Mutating a minibinder against a Salinisphaera transcriptional repressor

The target is a transcriptional repressor from Salinisphaera sp. Q1T1-3, or possibly one domain of it.

Target sequence: MKATKSKKRGTHHLTRVMNALIAAGEPLTAYQVLAAVRDDGLRFPSQIYRALDRLVARGLVHRLDSVNAFVVCSCPHTDHRGVKTFTICDSCGAVQEMTSPTLDRSIHEAARATAFAAAHSSIEIRGVCQACQKQQDSPPTPI

The site spans helices and loops that mix aromatic and charged side chains, and the binder is a helical miniprotein of 81 residues.

Starting binder: SAEDAYYRHLERILSSSELYRQNVDFEKRREAELDAANPGASEAERDRQLLEIEREAYEKFIAPRGFPEAKRLFEAYYRSV

Predicted starting complex, target first:
Amino acid sequence: MKATKSKKRGTHHLTRVMNALIAAGEPLTAYQVLAAVRDDGLRFPSQIYRALDRLVARGLVHRLDSVNAFVVCSCPHTDHRGVKTFTICDSCGAVQEMTSPTLDRSIHEAARATAFAAAHSSIEIRGVCQACQKQQDSPPTPI
Amino acid sequence: SAEDAYYRHLERILSSSELYRQNVDFEKRREAELDAANPGASEAERDRQLLEIEREAYEKFIAPRGFPEAKRLFEAYYRSV
Repeated sequence: MKATKSKKRGTHHLTRVMNALIAAGEPLTAYQVLAAVRDDGLRFPSQIYRALDRLVARGLVHRLDSVNAFVVCSCPHTDHRGVKTFTICDSCGAVQEMTSPTLDRSIHEAARATAFAAAHSSIEIRGVCQACQKQQDSPPTPI
Repeated sequence: SAEDAYYRHLERILSSSELYRQNVDFEKRREAELDAANPGASEAERDRQLLEIEREAYEKFIAPRGFPEAKRLFEAYYRSV
């Protein structure tokens, strides 16, 4: 069943991009998304950027600026207006979304102390996840 | 594909740079301008317009910087579309 040409096209693009991100199970750059959906009528980066912007605006996808990538939202809530916190493993690329009411309050308090009205905040914490830390504990190589 | 080769190259050379963000913003703005100017464009007309935006972005952000391989890869991509 097809809607009007313009609205059908936009909905189709969102669905294809969302499905590609779900299927990946890891963050993808816009160009990686483009490669995954090229045969679905999405051939140009501007189409991907527009779809990603809409998915981010709906809270279904998060943009990770430090790696220029996008990931499906895994935390289906809440009142953390404008504060999004992620850990990103530099070794395996694993991403975890976290929430902390204490962190949220501290960020808003810091902004108020500088007379800044914070609208949105994003915190990306780069490091090594527990699984990869265990891999990094390999024994020293003999001389 | 020629398209995959070009865009993977762009990711390598533009990653985390101000140039990457300028390229993305340009393409989004240009598409929005074309949508506003031609709301009833056919899919074929729209694809032609979007390809032209890619050429404009290449000429504006990529060609002047002289990145190795970029001209060859873009030309192969542009021919393939």

Each step mutates the parent sequence, meaning the best binder so far. All structures and effects on binding described here are computed, not measured.

Do K28N and E43Y sacrifice predicted binding strength? Binder Lys28, in helix 2, lies against target Tyr49 and pairs with Asp53, while binder Glu43, in helix 3, forms a salt bridge with target Arg9. Yes, much of the predicted strength is lost, and the variant cannot be placed reliably. Removing both charges may cost both salt bridges.

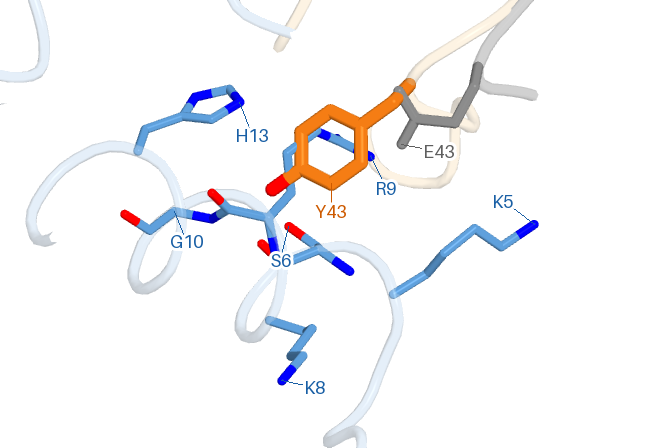
E43Y overlaid on the parent's pose near target Arg9 and His13, with the old side chain gray, the new one orange and target residues blue. Throughout, dashed lines are the polar contacts of just the one model drawn; the text follows the consensus of the predictions, so the two can differ.

Are S1D, Y20Q and Y77W expected to make this a weaker binder? Binder Tyr20, in helix 2, rests on target Asn68; the binder's terminal Ser1 and helix 4 Tyr77 graze target Arg38 and Phe44, respectively. Yes, it is predicted to be weaker. No dependable arrangement emerges, so the contacts cannot show which mutation is responsible.

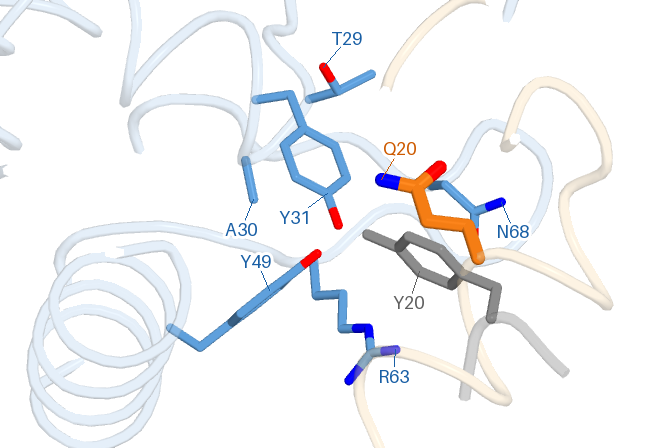
Y20Q among target Tyr31, Tyr49 and Asn68.

Might the D4E, L10R, L51Y variant be expected to bind more poorly? In binder helix 1, Asp4 pairs with target Arg38 and Leu10 meets target Tyr31; in helix 3, Leu51 meets target Phe44. Yes, far poorer binding is expected, with no clear binding mode. Replacing leucines with charged or bulkier groups may spoil the fit against those aromatic rings.

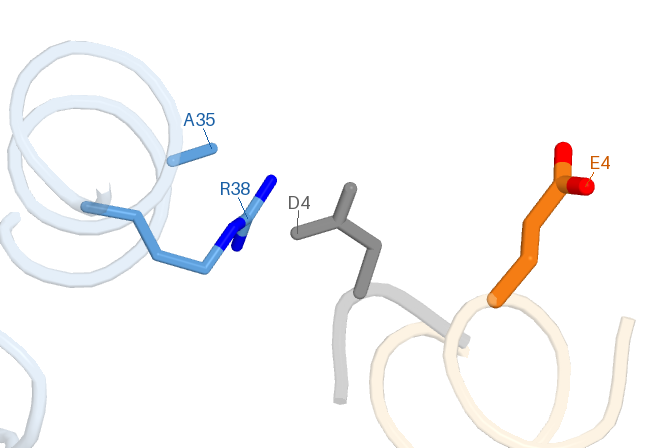
D4E overlaid on the parent's pose beside target Ala35 and Arg38.

Is the E11N, S15A, V24I variant predicted to bind less or more avidly than the parent sequence? Binder Glu11, in helix 1, hydrogen-bonds to target Thr29 and touches Tyr31. The binder's loop Ser15 brushes target Asn68, and its helix 2 Val24 sits against target Tyr49. It is predicted to bind far less avidly, and its placement is uncertain. Losing the acid or the loop hydroxyl could matter, as could crowding at target Tyr49.

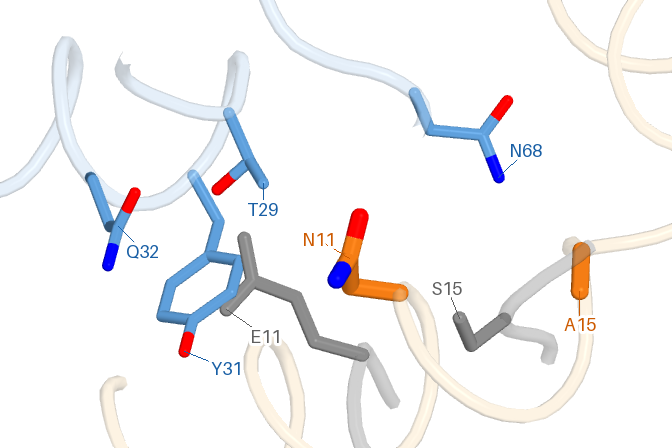
E11N and S15A with target Thr29, Tyr31 and Asn68.

What is the verdict on Y20L, K28R and L50V? Binder Tyr20 contacts target Asn68, binder Lys28 contacts target Tyr49 and Asp53, and binder Leu50, in helix 3, nestles against target Phe44 and Gln47. The set is predicted to be highly detrimental, leaving no trustworthy complex. Since charge is preserved, side-chain shape or the lost hydroxyl may be the issue.

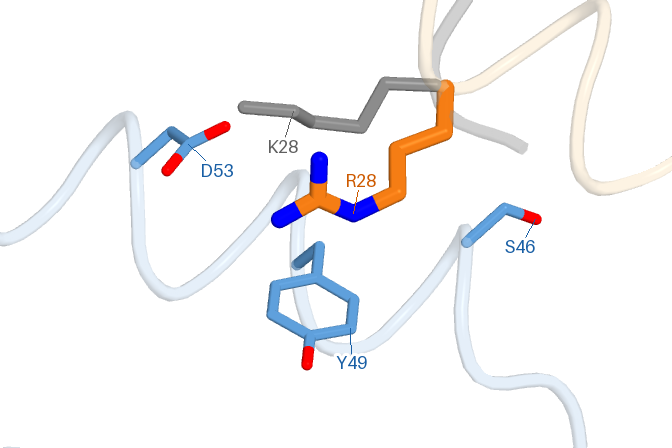
K28R near target Ser46, Tyr49 and Asp53.

Could you tell whether Y7F, E27Q and V81I improve the computed affinity? Binder Tyr7, in helix 1, fits among target Tyr31, Leu34 and Pro45. The binder's helix 2 Glu27 lies on target Tyr49, and its terminal Val81 skims target Arg43 and Phe44. No, predicted affinity drops, and the docking is unresolved. The missing tyrosine hydroxyl is one possible cause, but it is not tested alone.

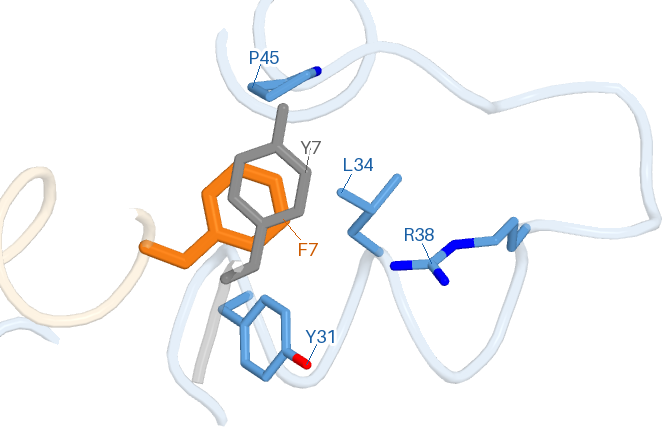
Y7F among target Tyr31, Leu34 and Pro45.

Is modelled binding strength sacrificed with D4S, E31Q and E43A? Binder Asp4, Glu31 and Glu43 form salt bridges with target Arg38, Arg50 and Arg9, respectively, and Glu31, in helix 2, also hydrogen-bonds to target Ser46. Yes, computed strength falls steeply, with no convincing placement. Stripping these acids together probably weakens the attraction to an arginine-rich surface.

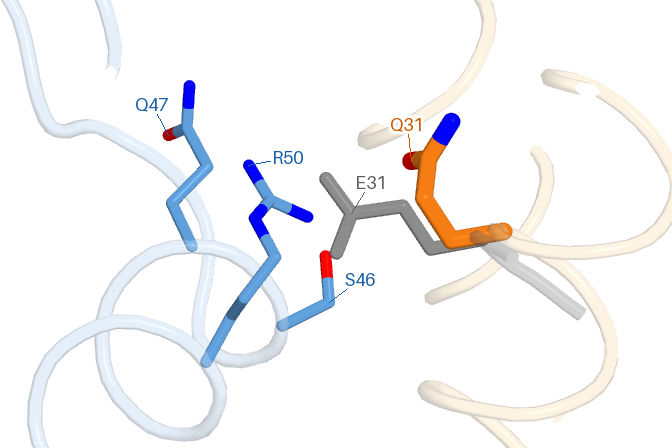
E31Q overlaid on the parent's pose near target Ser46 and Arg50.

Are Y7Q, L50I and E54R predicted to weaken the binder? Binder Tyr7 touches target Tyr31, Leu34 and Pro45, binder Leu50 touches target Phe44 and Gln47, and binder Glu54, in helix 3, leans on target Pro45. Yes, it is modelled as far weaker, without a reliable bound structure. The lost ring, altered branching and reversed charge could each disturb this patch.

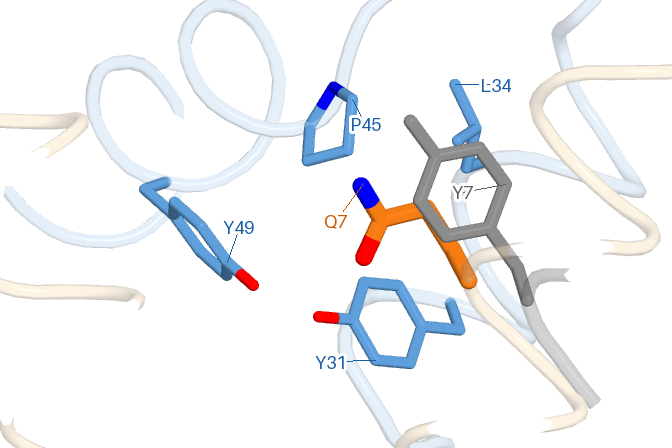
Y7Q overlaid on the parent's pose with target Tyr31, Leu34, Pro45 and Tyr49.

Should poorer binding be expected from Y7Q with D47A? Binder Tyr7 spans target Tyr31, Leu34 and Pro45, and binder Asp47, in helix 3, abuts target Phe44. Yes, binding is expected to be far poorer, and the new contacts are uncertain. Both variants containing Y7Q fare badly, which suggests that the ring matters without isolating its effect.

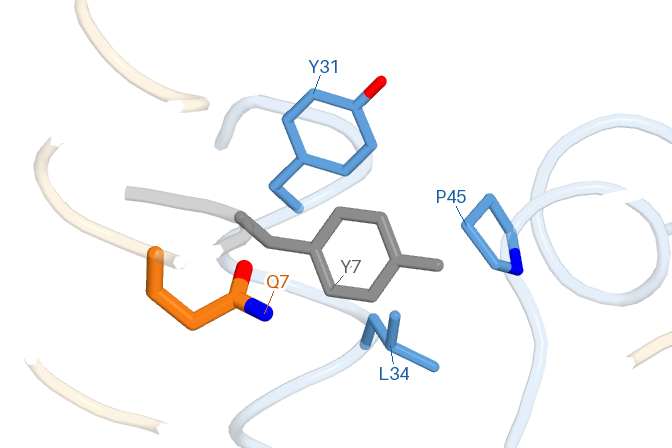
Y7Q overlaid on the parent's pose beside target Tyr31, Leu34 and Pro45.

Would the D4E, L50P variant be expected to bind less or more avidly? Binder Asp4 pairs with target Arg38, and binder Leu50 covers target Phe44 and Gln47. It is predicted to bind much less avidly, with no settled orientation. Proline lacks the backbone hydrogen a helix needs, so it plausibly distorts helix 3, though the longer acid may contribute.

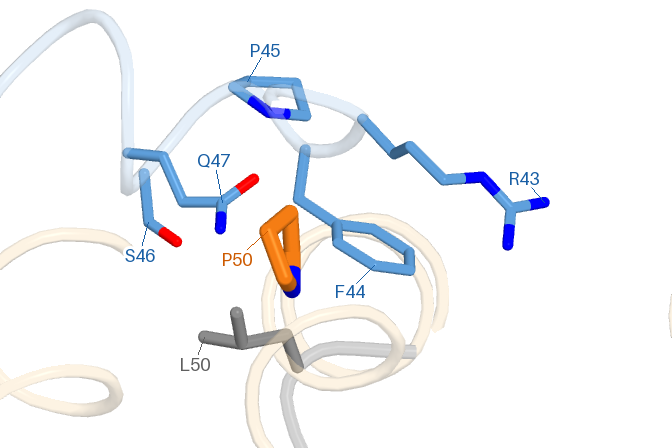
L50P overlaid on the parent's pose near target Phe44 and Gln47.

And the verdict on E3Y, E11D and E27G? Binder Glu3, in helix 1, lightly contacts target Arg38 and Arg43; binder Glu11 engages target Thr29 and Tyr31, and binder Glu27 meets target Tyr49. The predicted effect is roughly neutral, so the starting binder remains the parent sequence. Binder Tyr3 lies against target Leu34 and Arg38 and hydrogen-bonds to the Arg43 backbone. Binder Asp11 keeps the old contacts, while Gly27 only grazes target Ser46. Binder Tyr20 also reaches target Tyr49, and binder Asp47 pairs with target Arg43. These gains may offset the side chain lost at position 27.

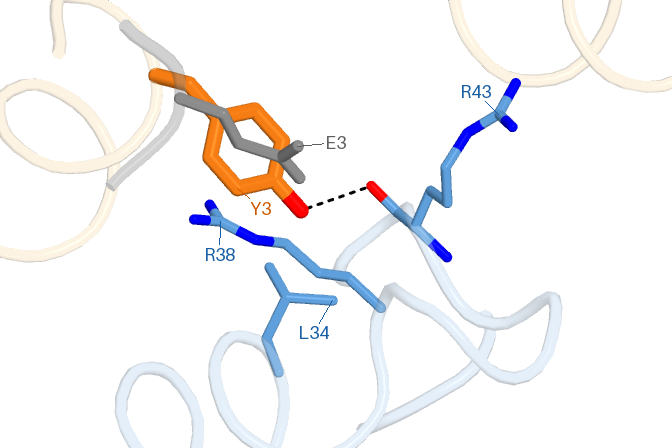
E3Y with target Leu34, Arg38 and Arg43.

Can you say whether S15N and V81N improve the modelled affinity? Both binder positions lie outside the helices, Ser15 just reaching target Asn68 and Val81 just reaching target Arg43 and Phe44. No, predicted affinity drops sharply, and no credible complex forms. Such light contacts do not explain so large a loss.

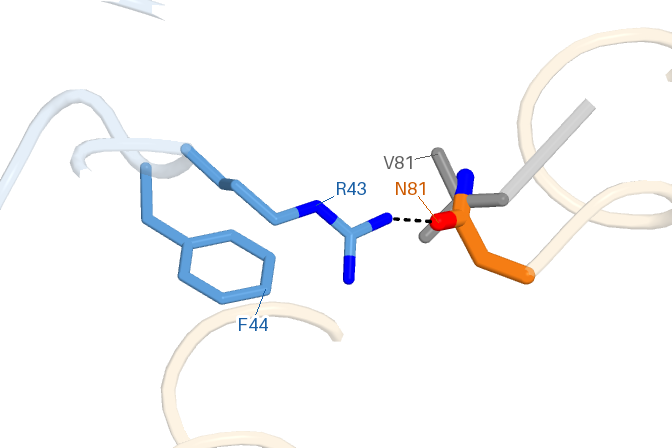
V81N beside target Arg43 and Phe44.

Do E11D and E43Q sacrifice computed binding strength? Binder Glu11 hydrogen-bonds to target Thr29 and rests against Tyr31, while binder Glu43 pairs with target Arg9. No, predicted strength improves, and this variant becomes the parent sequence. Binder Asp11 retains the hydrogen bond and packing, whereas Gln43 merely brushes target Arg9 and Gly41. The shorter acid may hold the same contacts with less flexibility, and the salt bridge to target Arg9 appears dispensable.

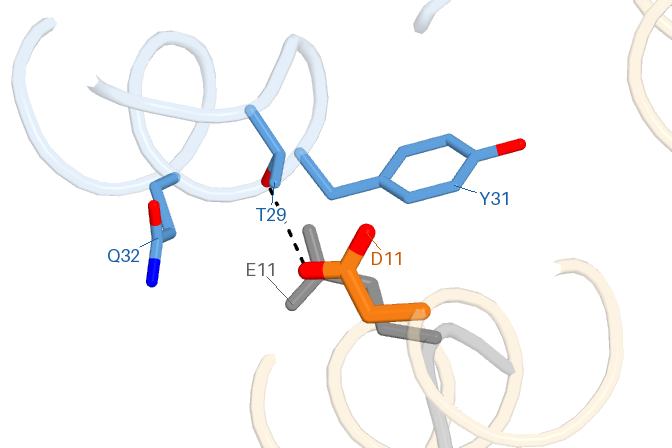
E11D with target Thr29, Tyr31 and Gln32.

Are L14M, E31D and Q43E expected to make a weaker binder? The binder's loop Leu14 skims target Tyr31 and Asn68, its Glu31 touches target Ser46 and pairs with Arg50, and its Gln43 grazes target Arg9 and Gly41. No, a stronger one is predicted, and it becomes the parent sequence. Binder Met14 settles against target Tyr31 and hydrogen-bonds through its backbone to target Asn68. Binder Asp31 keeps both partners, the restored Glu43 has no lasting contact, and binder Arg46 no longer sits near the like charge of target Arg9. Better loop packing and less repulsion may help, though no single mutation can be credited.

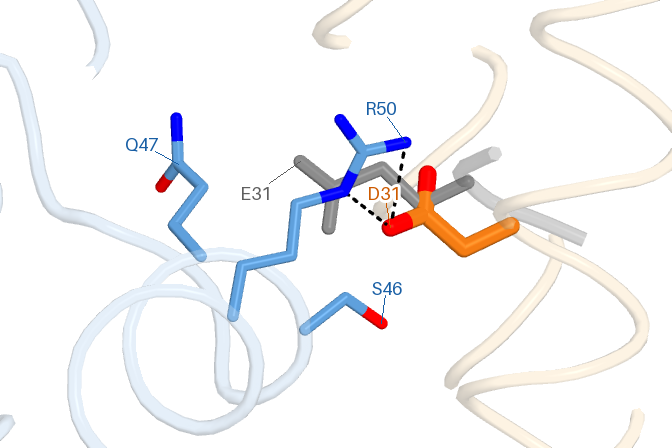
E31D with target Ser46, Gln47 and Arg50.

Might the L10W, I53L variant be expected to bind more poorly? Binder Leu10 rests on target Tyr31, and binder Ile53, in helix 3, scarcely reaches target Ser46. Yes, far poorer binding is expected. Binder Trp10 lies on target Pro45 and Tyr49 instead, and binder Leu53 makes no stable contact. Binder Tyr20 gains target Tyr49 and Phe70, and binder Glu27 gains packing with target Ser46. However, binder Glu3, Asp11 and Met14 lose their packing against target Arg38, Thr29 and Tyr31, respectively. The bulky indole probably shifts helix 1 and the following loop.

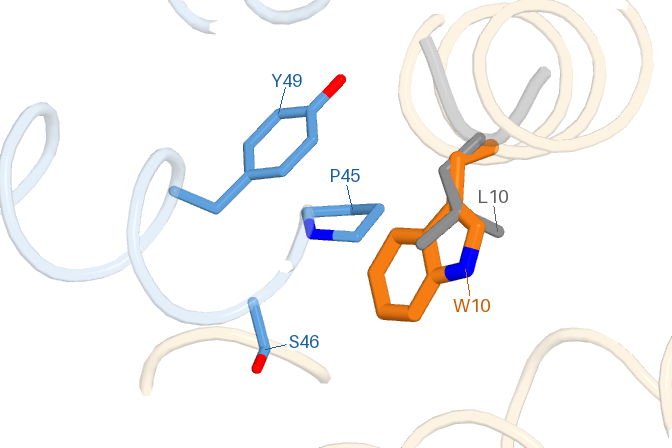
L10W near target Pro45, Ser46 and Tyr49, with the old binder overlaid on the new pose.

Is predicted binding less or more avid with M14N, S17Y and Y20Q? Binder Met14 engages target Tyr31 and Asn68, binder Ser17, in helix 2, brushes target Asp65 and Asn68, and binder Tyr20 leans on target Asn68. It is predicted to be about equally avid, so the parent sequence stays. Binder Asn14 keeps the backbone hydrogen bond but loses the packing. Binder Tyr17 lies against target Arg63 and Asp65, bonding backbone to backbone with the latter, and binder Gln20 hydrogen-bonds to target Tyr31, Tyr49 and Asn68. Elsewhere, binder Asp35 loses its salt bridge to target Arg50, and binder Val81 its packing with target Phe44. Gains and losses seem to cancel.

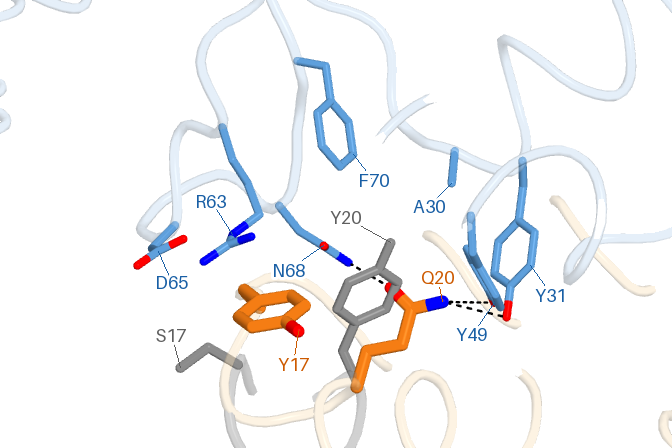
Y20Q and S17Y among target Tyr31, Tyr49, Arg63, Asp65 and Asn68.

What verdict do D4W and V24M earn? Binder Asp4 pairs with target Arg38, and binder Val24 touches target Tyr49. They are computed to be detrimental and are dropped. Binder Trp4 rests on target Ala35 and Arg38, while binder Met24 still meets target Tyr49. Binder Tyr20 adds contacts with target Ala30 and Tyr31, and binder Lys28 with target Asp53. Yet neither position 3 nor 4 now forms a salt bridge to target Arg38, a loss that added packing apparently cannot repay.

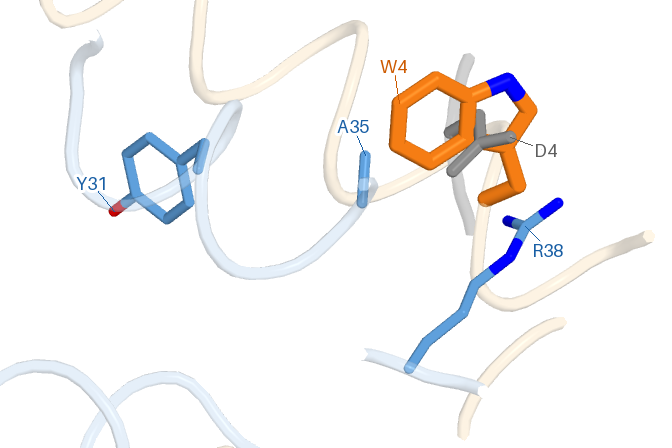
D4W with target Tyr31, Ala35 and Arg38.

Would you say that N23V, L50I and P68E improve the computed affinity? Binder Asn23, in helix 2, hydrogen-bonds to target Tyr31, binder Leu50 meets target Phe44 and Gln47, and the binder's loop Pro68 has no persistent contact. No, predicted affinity falls greatly, and the binder's position becomes uncertain. Valine cannot supply that hydrogen bond, and isoleucine may fit less well, although the loop mutation could also affect the fold.

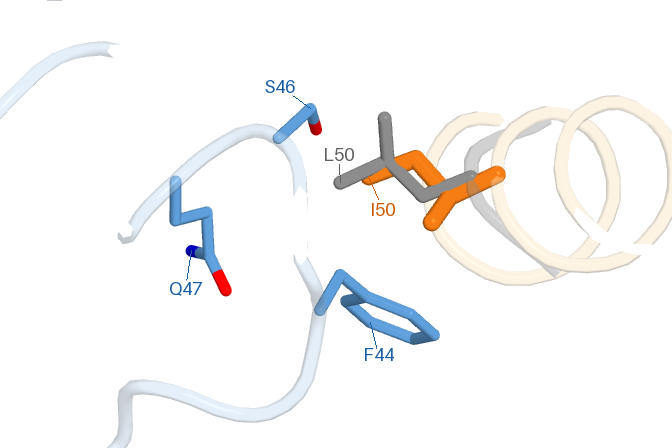
L50I beside target Phe44, Ser46 and Gln47.

The best design overall carries E11D, L14M and E31D, with position 43 back at its original glutamate. It has a confidently modelled interface and is predicted to bind far better than the starting binder.

Final binder: SAEDAYYRHLDRIMSSSELYRQNVDFEKRRDAELDAANPGASEAERDRQLLEIEREAYEKFIAPRGFPEAKRLFEAYYRSV

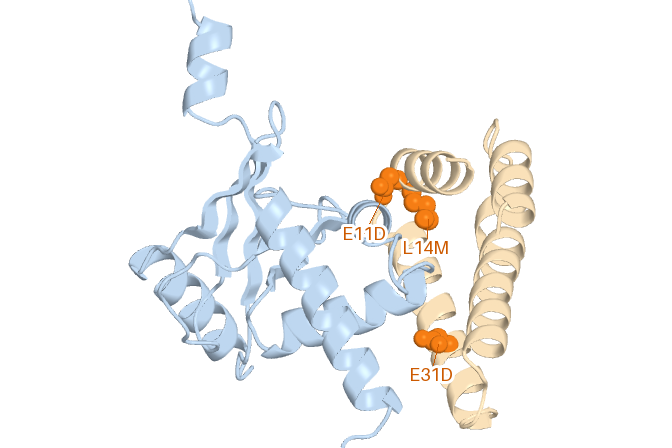
The final complex, with the target pale blue, the binder pale orange and side chains that differ from the start as orange spheres.

The predictions favor a binder that covers the target's aromatic residues with well-fitted side chains. Binder Tyr7, Leu10 and Met14 surround target Tyr31, binder Val24, Glu27 and Lys28 line target Tyr49, and binder Leu50 and Leu51 cover target Phe44. Short polar residues add hydrogen bonds, from binder Asp11 to target Thr29 and from binder Asn23 to target Tyr31.

Around this core they favor complementary charges: binder acids at 3 and 4 for target Arg38, at 31 and 35 for target Arg50 and at 47 for target Arg43, plus lysine at 28 for target Asp53. Aspartate is long enough at 11 and 31, and positions 3, 14, 17, 20 and 27 can vary when other contacts compensate.

The predictions disfavor variants that remove the ring at 7, put arginine or tryptophan at 10, or replace binder Asp4, Ser15, Val24, Lys28, Leu50 or Val81, even conservatively. Because these mutations always come with others, each is a caution rather than an isolated effect.